The starting design was an antibody Fv set against ThiS, a thiamine biosynthesis protein from Neoehrlichia. Both the structures and the binding effects described here came from computation rather than experiment.

Target sequence: MISIKINNKSKKLPLNTTLLEILSKYDTGVAFAVALNNKLITRTCYKNVYLKDGDVVDIVYPMQGG

Starting design: VH: EVQLEESGPELVRPGTSVKISCKASGYTLSWLDLGWVKQRPGHGFEWIGDIDLDDGVITNNEKFRGKAILTADTSSSTAYMQLSSLTSEDSAVYFCARHNLFIGSLAYWGQGTSVTVSS VL: DIVLTQAAFSNPVTLGASASISCRSSKSLLRVLGFNFLYWYLQKPGQSPQLLIYQAKNRFSGAPDRFSGSGSGTDFTLRISRVEAEDVGVYYCAQSVENPYTFGGGTKLEIK

Here is the predicted structure of the unmutated complex.
């Protein structure tokens, strides 16, 4: 098990969990951007990014007005 | 969308304990994170803590350590909060709410449970 | 703890007019890439709070488009254009930048 933070909330995940797997758990209906450890990650990279213990994921919404 | 049903009003004596519940229903797409918030006139809202029914993680506001104990029954999708050593300062409406991880805050709230501590 | 400060009352407004509600934070609410973890809730009389605005500027599902959020860092504003009778209630800001999560004291919106 690894422990990461998503939008400042701690979560426990299995080893070898990808960024795509956690991002597919919600459908916000709104486009979002993702930072991993303060670095923007493009959507095409989500399935190839393996999360590690202590990773910090921020999900943010750059589009104004909804 | 998730619906949250809290237990009914409680009238209790000082120095006792009370346990209130919050049952989630509807479809859960991923994590079920349930938080508890206290509301008193003149004191606004105070976040008590969250319990995640999927990974077992409890996050507490240190101010409520020893006062509020969060538990859950995952088979019934029900969260519980036990308040101990009750005083008049514990008289409040207690809301449960689902934390939306992608939004980063409490998104959907139950109807609230009124707890009245009287001598 | 992060303290969020709001005036207890807004100036009463006429139906159809605009209202603004302010929230000041004792610490910056900025997260990575310049986004703020500041939230706006409405509690209508006798009801539970409902989320209106997330991350300072984004309308949550079901919030009318006449609600908008602005501000960054420590100063934030909720604007309500074309105020309607059902907008009556208490508006709270909240933060999730650090534990404990905290709420402003609330601003009551009144129709004159």
């Amino acid at each position: 098990m690894i422990s990461i933070k998503i939008n400042n909330k701690s979560k426990k995940l299995p080893l070898n969990t990808t960024l795509l797997e956690i991002l597919s758990k919600y459908d916000t209906g709104v486009a979002f951007a993702v930072a991993l450890n303060n670095k923007l990650i493009t959507r095409t990279c989500y399935k190839n990014v393996y999360l590690k213990d202590g990773d910090v994921v921020d999900i943010v919404y750059p589009m104004q007005g909804g | 969308e998730v619906q949250l049903e809290e237990s009914g009003p409680e009238l209790v004596r000082p120095g006792t304990s009370v346990k209130i519940s919050c049952k989630a229903s509807g479809y859960t797409l991923s994590w079920l994170d349930l938080g508890w918030v206290k509301q008193r006139p003149g004191h606004g809202f105070e976040w008590i803590g969250d319990i995640d029914l999927d990974d077992g993680v409890i996050t507490n506001n240190e101010k409520f350590r020893g006062k509020a104990i969060l538990t859950a029954d995952t088979s019934s999708s029900t969260a519980y909060m036990q308040l101990s050593s009750l005083t008049s300062e514990d008289s409040a409406v207690y809301f449960c709410a689902r934390h939306n991880l992608f939004i980063g805050s409490l998104a959907y709230w139950g109807q609230g449970t009124s707890v009245t501590v009287s001598s | 703890d992060i303290v969020l400060t709001q005036a207890a009352f807004s100036n009463p407004v006429t139906l159809g007019a605009s209202a603004s509600i302010s929230c000041r934070s004792s610490k910056s609410l900025l997260r990575v890439l310049g986004f703020n973890f500041l939230y706006w809730y409405l509690q209508k009389p006798g009801q539970s709070p409902q989320l209106l605005i997330y991350q300072a500027k984004n309308r949550f599902s079901g919030a009318p488009d006449r609600f908008s959020g602005s501000g960054s860092g420590t100063d934030f504003t909720l604007r309500i254009s074309r105020v309607e009778a059902e907008d009556v209630g208490v508006y709270y800001c909240a933060q999730s930048v650090e534990n404990p999560y905290t709420f402003g004291g609330g601003t009551k919106l009144e129709i004159k």

Binder residues carry H: or L: for the heavy or light chain and are numbered sequentially, not by an antibody scheme. Target residues have no prefix.

The heavy chain met the target's strand lysines with acids, H:D50 pairing with K9, and H:D33 and H:D52 with K11. From CDR-H3, H:L101 lay against I6 and both lysines, while H:F102 nestled among L23, Y26, T28, F32 and I59. The light chain hydrogen-bonded to N8, paired L:R31 with D58, and covered V60 to P62. Each step was made on the best design so far, called the parent, and compared with it.

The first step, L:N58S, left predicted binding unchanged. This CDR-L2 asparagine had only grazed Y61, and serine did likewise with Y61 and Q64. One small polar group at the rim apparently served as well as another, and the parent stayed.

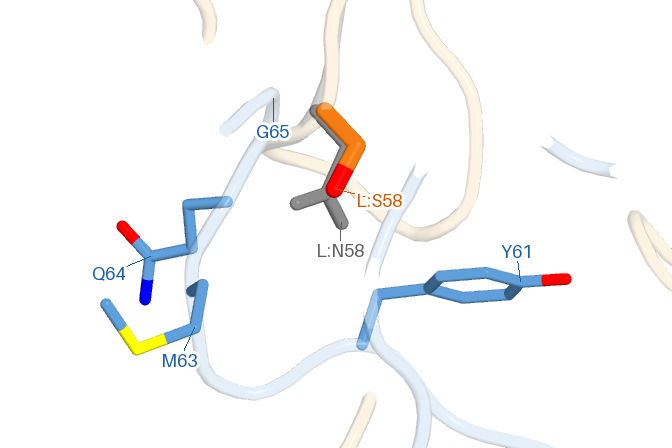
L:N58S near Y61, M63 and Q64, with the old side chain in gray, the new one in orange and target residues in blue. Dashes in these pictures mark polar contacts in a single prediction; some don't hold up in repeat predictions, and the text doesn't count them.

Next came H:L29S together with L:N99D, and predicted affinity increased. In CDR-H1, leucine had merely brushed K25, whereas serine settled against Y26. In CDR-L3, aspartate turned a glancing contact with N8 into a hydrogen bond, a natural pairing of a carboxylate acceptor with an amide donor. H:D33 also gained a salt bridge to K9, and L:L33 reached A35. Neither swap could be credited alone, and both went into the new parent.

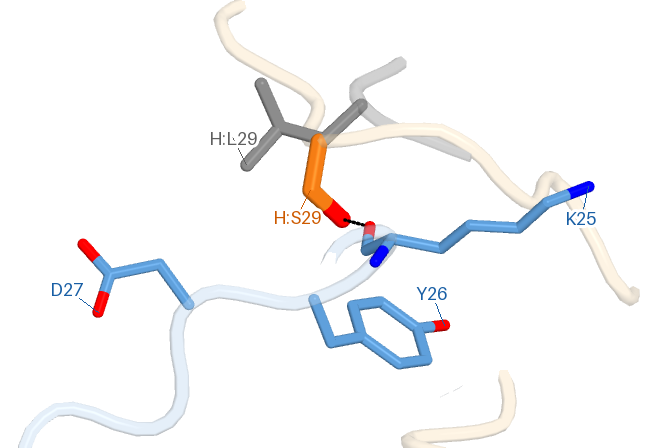
H:L29S beside target residues K25, Y26 and D27.

The swap L:F37Y was predicted to be harmless, but no improvement. The CDR-L1 ring still rested on N7, and its new hydroxyl allowed hydrogen bonds to N7 and D58. Polar groups give up water to form such bonds, which may have cancelled the gain. Phenylalanine was retained.

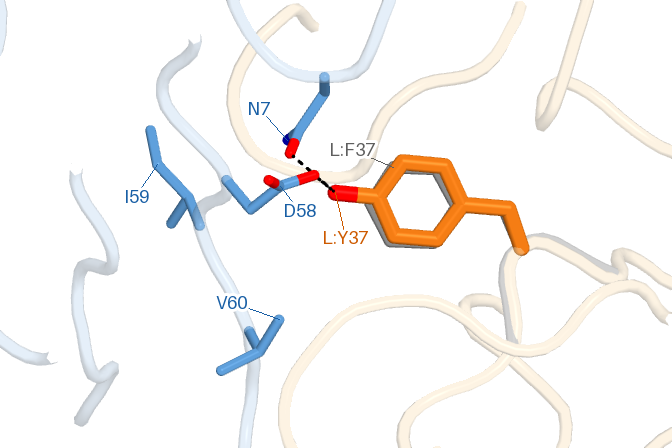
L:F37Y with N7, D58, I59 and V60 of the target.

With H:S29T, computed binding held level. Threonine lost serine's contact with Y26 and found no lasting replacement, while L:Y101 came to rest on K9. This suggested that the Y26 contact at H:29 was dispensable. The parent kept its serine.

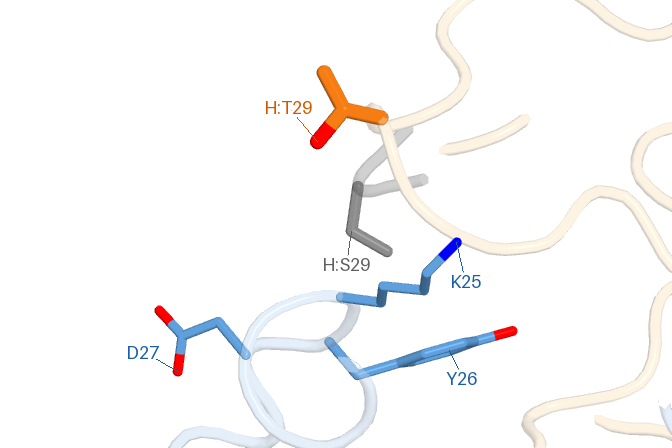
H:S29T next to K25, Y26 and D27.

Predicted binding was weaker after L:F37T. The short, branched threonine no longer held any steady contact, where phenylalanine had leaned on N7. Since tyrosine had been tolerated, the position seemed to need the reach and flat face of a ring. The swap was dropped.

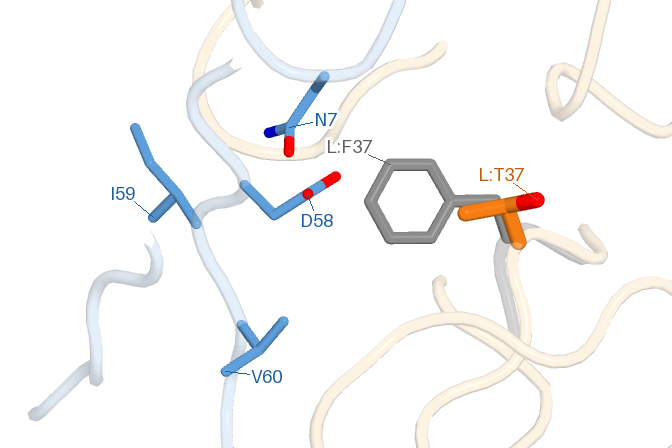
L:F37T and the target's N7, D58, I59 and V60.

The next step, H:W31E, was computed to be neutral. The CDR-H1 tryptophan had lain against K11 and K25, and glutamate engaged neither, despite its complementary charge. Elsewhere, H:D33 lost its salt bridge to K9, while H:F102 gained packing on Y61 and L:R31 a hydrogen bond to N38. Such shifts may have compensated, but the contacts did not clearly explain why so large a ring could be spared. Tryptophan stayed.

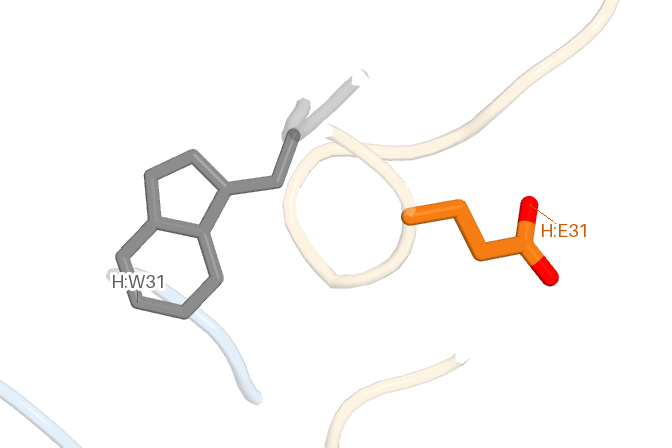
H:W31E with the old binder laid onto the new pose and no target residue close enough to be drawn.

Combining H:V57H with L:Y101W made no real difference to predicted affinity. The CDR-H2 valine had fitted along S10, K11 and K12, but histidine only skimmed that strand. In CDR-L3, tryptophan lost tyrosine's faint contacts with N8 and K9. A new salt bridge from H:D54 to K11 perhaps offset the loss of the one from H:D33 to K9. Neither swap was carried forward.

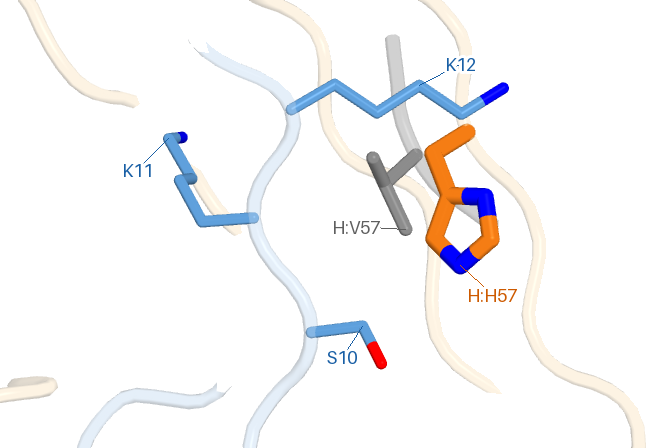
H:V57H alongside S10, K11 and K12.

Computed binding went up with L:S96N. Serine had bonded to N8 through its own backbone, whereas asparagine hydrogen-bonded to both N8 and the backbone of N7. An amide reaches farther than a hydroxyl and offers separate donor and acceptor groups, which probably suited this polar turn. Nearby, L:F37 gained contact with V60, and L:L33 moved from A35 to L40. This design became the parent.

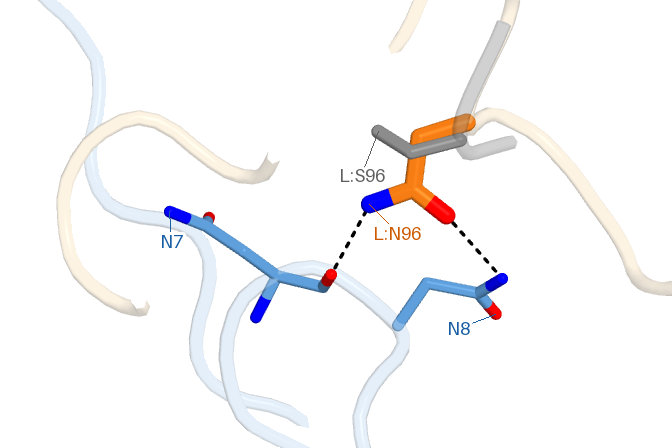
L:S96N at target residues N7 and N8.

The swap L:R59K neither raised nor lowered predicted affinity appreciably. The CDR-L2 arginine had touched the terminal G66 and hydrogen-bonded to its backbone, and lysine kept only the touch. A bond to a presumably mobile tail was likely worth little. The parent was unchanged.

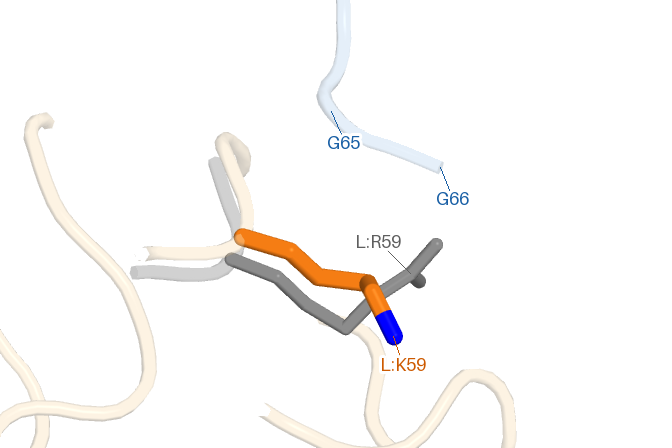
L:R59K by G65 and G66.

Together, L:Q55E and L:N96S were computed to be unfavorable. In CDR-L2, glutamine's hydrogen bond to the I59 backbone gave way to one from glutamate to the Y61 backbone, with added packing on V60. Serine at L:96 fell back to its backbone bond with N8. Undoing the earlier gain could have accounted for the decline, so the glutamate's own effect remained unknown. Both swaps were discarded.

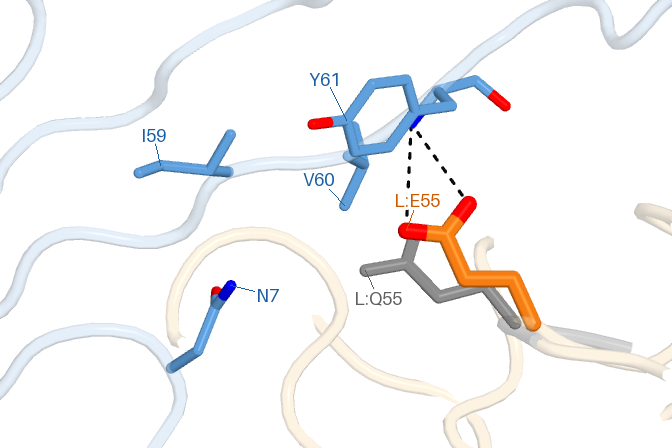
L:Q55E among N7, I59, V60 and Y61.

Predicted affinity decreased when H:I103Y was paired with L:N58F. The CDR-H3 isoleucine had rested on Y61, but tyrosine left that ring and scarcely reached N7. The new phenylalanine did settle on Y61 and P62, yet H:F102 lost its backbone hydrogen bond to Y61, and L:Q55 shifted its packing to V60. The added bulk may have disturbed the fit around Y61, though neither swap could be singled out. The parent stood.

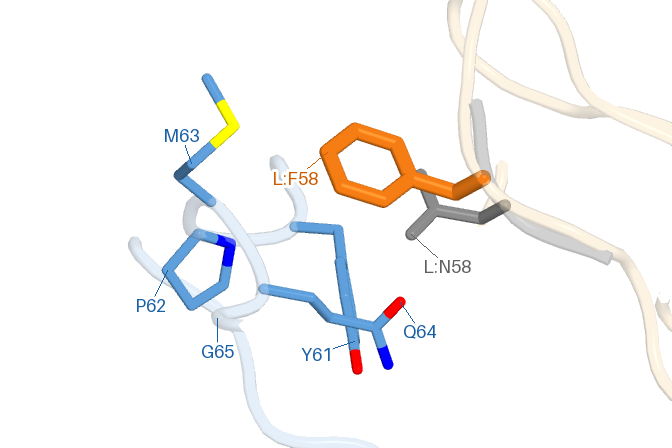
L:N58F with Y61, P62, M63 and Q64.

After H:G104H, predicted binding was far weaker. The CDR-H3 glycine had just brushed N7, while histidine pressed against N7, D58 and V60 and hydrogen-bonded to N7 and the I59 backbone. Meanwhile, H:W31 came off K25, and H:D55 lost its hold on K11 and K12. A plausible reading is that the ring wedged into a tight space and shifted the target, or that the loop needed glycine's backbone freedom. More local contacts did not mean a better fit, and glycine was kept.

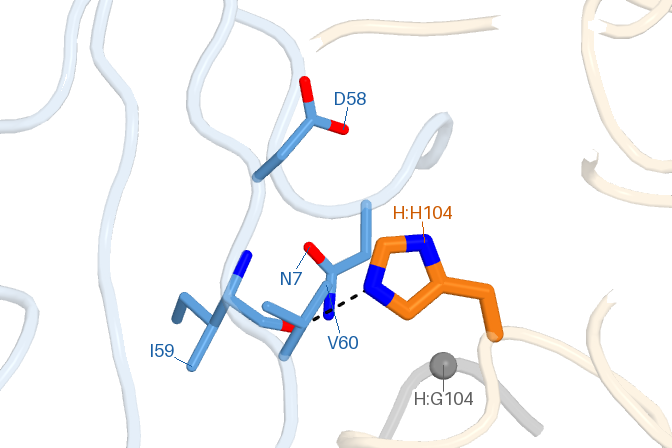
H:G104H facing N7, D58, I59 and V60.

Computed binding was essentially the same with H:F102M. Methionine preserved the backbone hydrogen bonds to N7 and Y61 and the packing on L23, Y26, T28 and I59, and also reached F32. This largely nonpolar pocket seemed to ask for hydrophobic bulk rather than an aromatic ring as such. With nothing gained, phenylalanine remained.

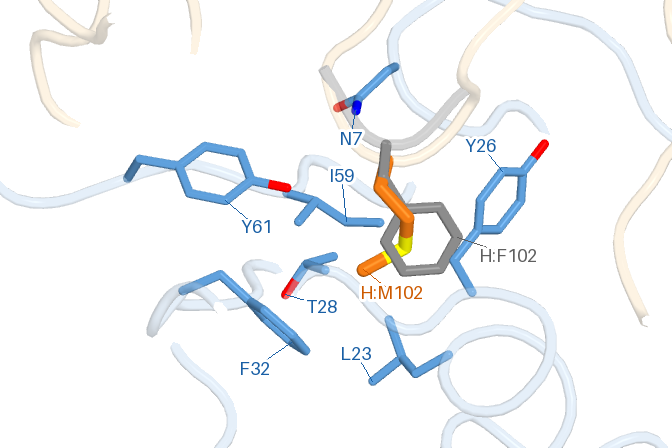
H:F102M surrounded by N7, L23, Y26, T28, F32, I59 and Y61.

The swap L:N96D was predicted to be harmful. Aspartate lost the hydrogen bonds to N8 and the N7 backbone, and only grazed those residues. It has nearly asparagine's shape but cannot donate a hydrogen bond, and it also brought negative charge close to L:D99. With serine also ranking below asparagine, the full amide appeared to be what mattered, and it stayed.

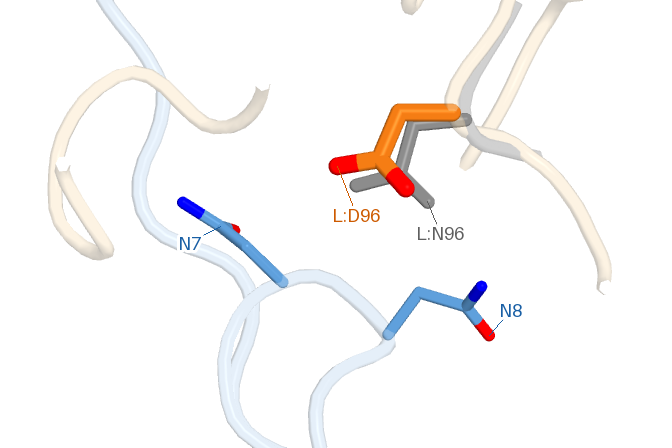
L:N96D beside N7 and N8.

Computed binding went down with L:F37K plus L:Y54R. Lysine exchanged the ring's packing on N7 and V60 for a hydrogen bond to N7 and a salt bridge to D58. At framework position L:54, arginine lay on Y61 much as tyrosine had. Partly burying charges in place of rings probably cost more than the new bonds repaid. That would agree with the earlier results at L:37, although the two swaps were not separated. Neither was kept.

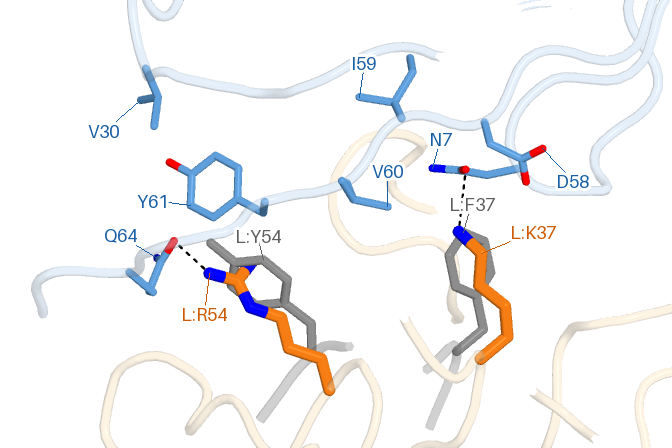
L:F37K and L:Y54R near N7, D58, I59, V60 and Y61.

With L:V32A, predicted binding was stronger. The CDR-L1 valine had touched A35, N38 and D58, while alanine touched only D58, and neighboring L:L33 regained A35 while keeping L40. Trimming the branched side chain may have let the loop seat more comfortably, though the contacts alone did not establish why. The swap was kept.

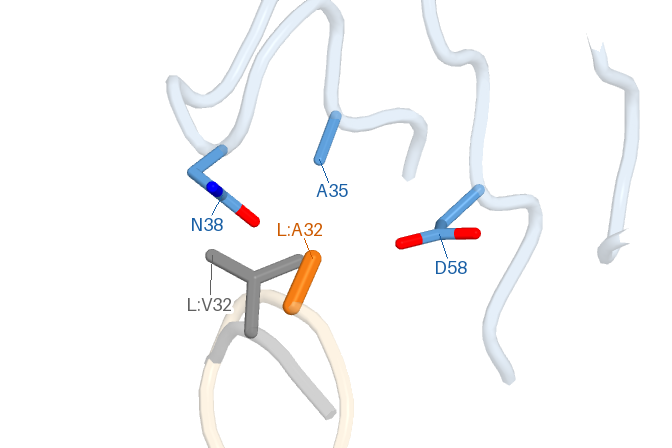
L:V32A with A35, N38 and D58.

That design was the best overall, carrying H:L29S, L:V32A, L:S96N and L:N99D. Its predicted binding was far stronger than the starting design's, and its interface was modelled with confidence.

Final design: VH: EVQLEESGPELVRPGTSVKISCKASGYTSSWLDLGWVKQRPGHGFEWIGDIDLDDGVITNNEKFRGKAILTADTSSSTAYMQLSSLTSEDSAVYFCARHNLFIGSLAYWGQGTSVTVSS VL: DIVLTQAAFSNPVTLGASASISCRSSKSLLRALGFNFLYWYLQKPGQSPQLLIYQAKNRFSGAPDRFSGSGSGTDFTLRISRVEAEDVGVYYCAQNVEDPYTFGGGTKLEIK

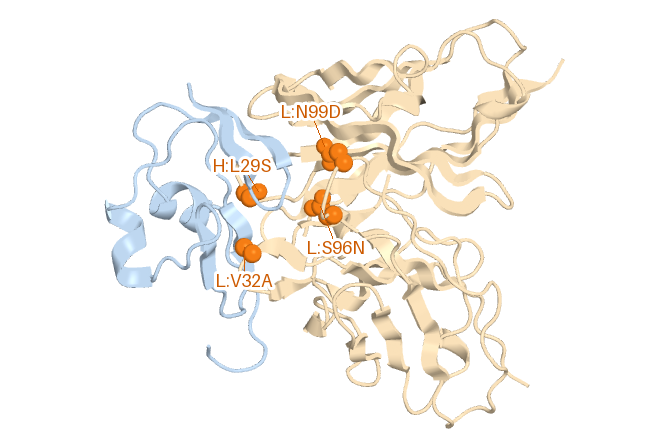
The whole final complex, with the target in pale blue, the binder in pale orange and side chains that differ from the start as orange spheres.

Taken together, the predictions favored a binder that met the N7–N8 turn with matched hydrogen-bonding groups: an amide at L:96 and, less certainly, an acceptor such as aspartate at L:99. They favored an aromatic ring at L:37 beside N7 and V60, a small side chain at L:32, and glycine at H:104. The pocket lined by L23, Y26 and I59 accepted either phenylalanine or methionine at H:102.

Several other contacts persisted without being tested alone. The acids H:D33, H:D50 and H:D52 paired with K9 and K11, H:L101 lay on I6 and those lysines, L:R31 paired with D58, and L:F35, L:Y54 and L:Q55 covered Y61. By contrast, H:29, H:31, L:58 and L:59 tolerated the single swaps tried. The predictions argued against bulk at H:104, serine or aspartate at L:96, and losing the ring at L:37, and more tentatively against crowding Y61 or trading aromatic packing for charge.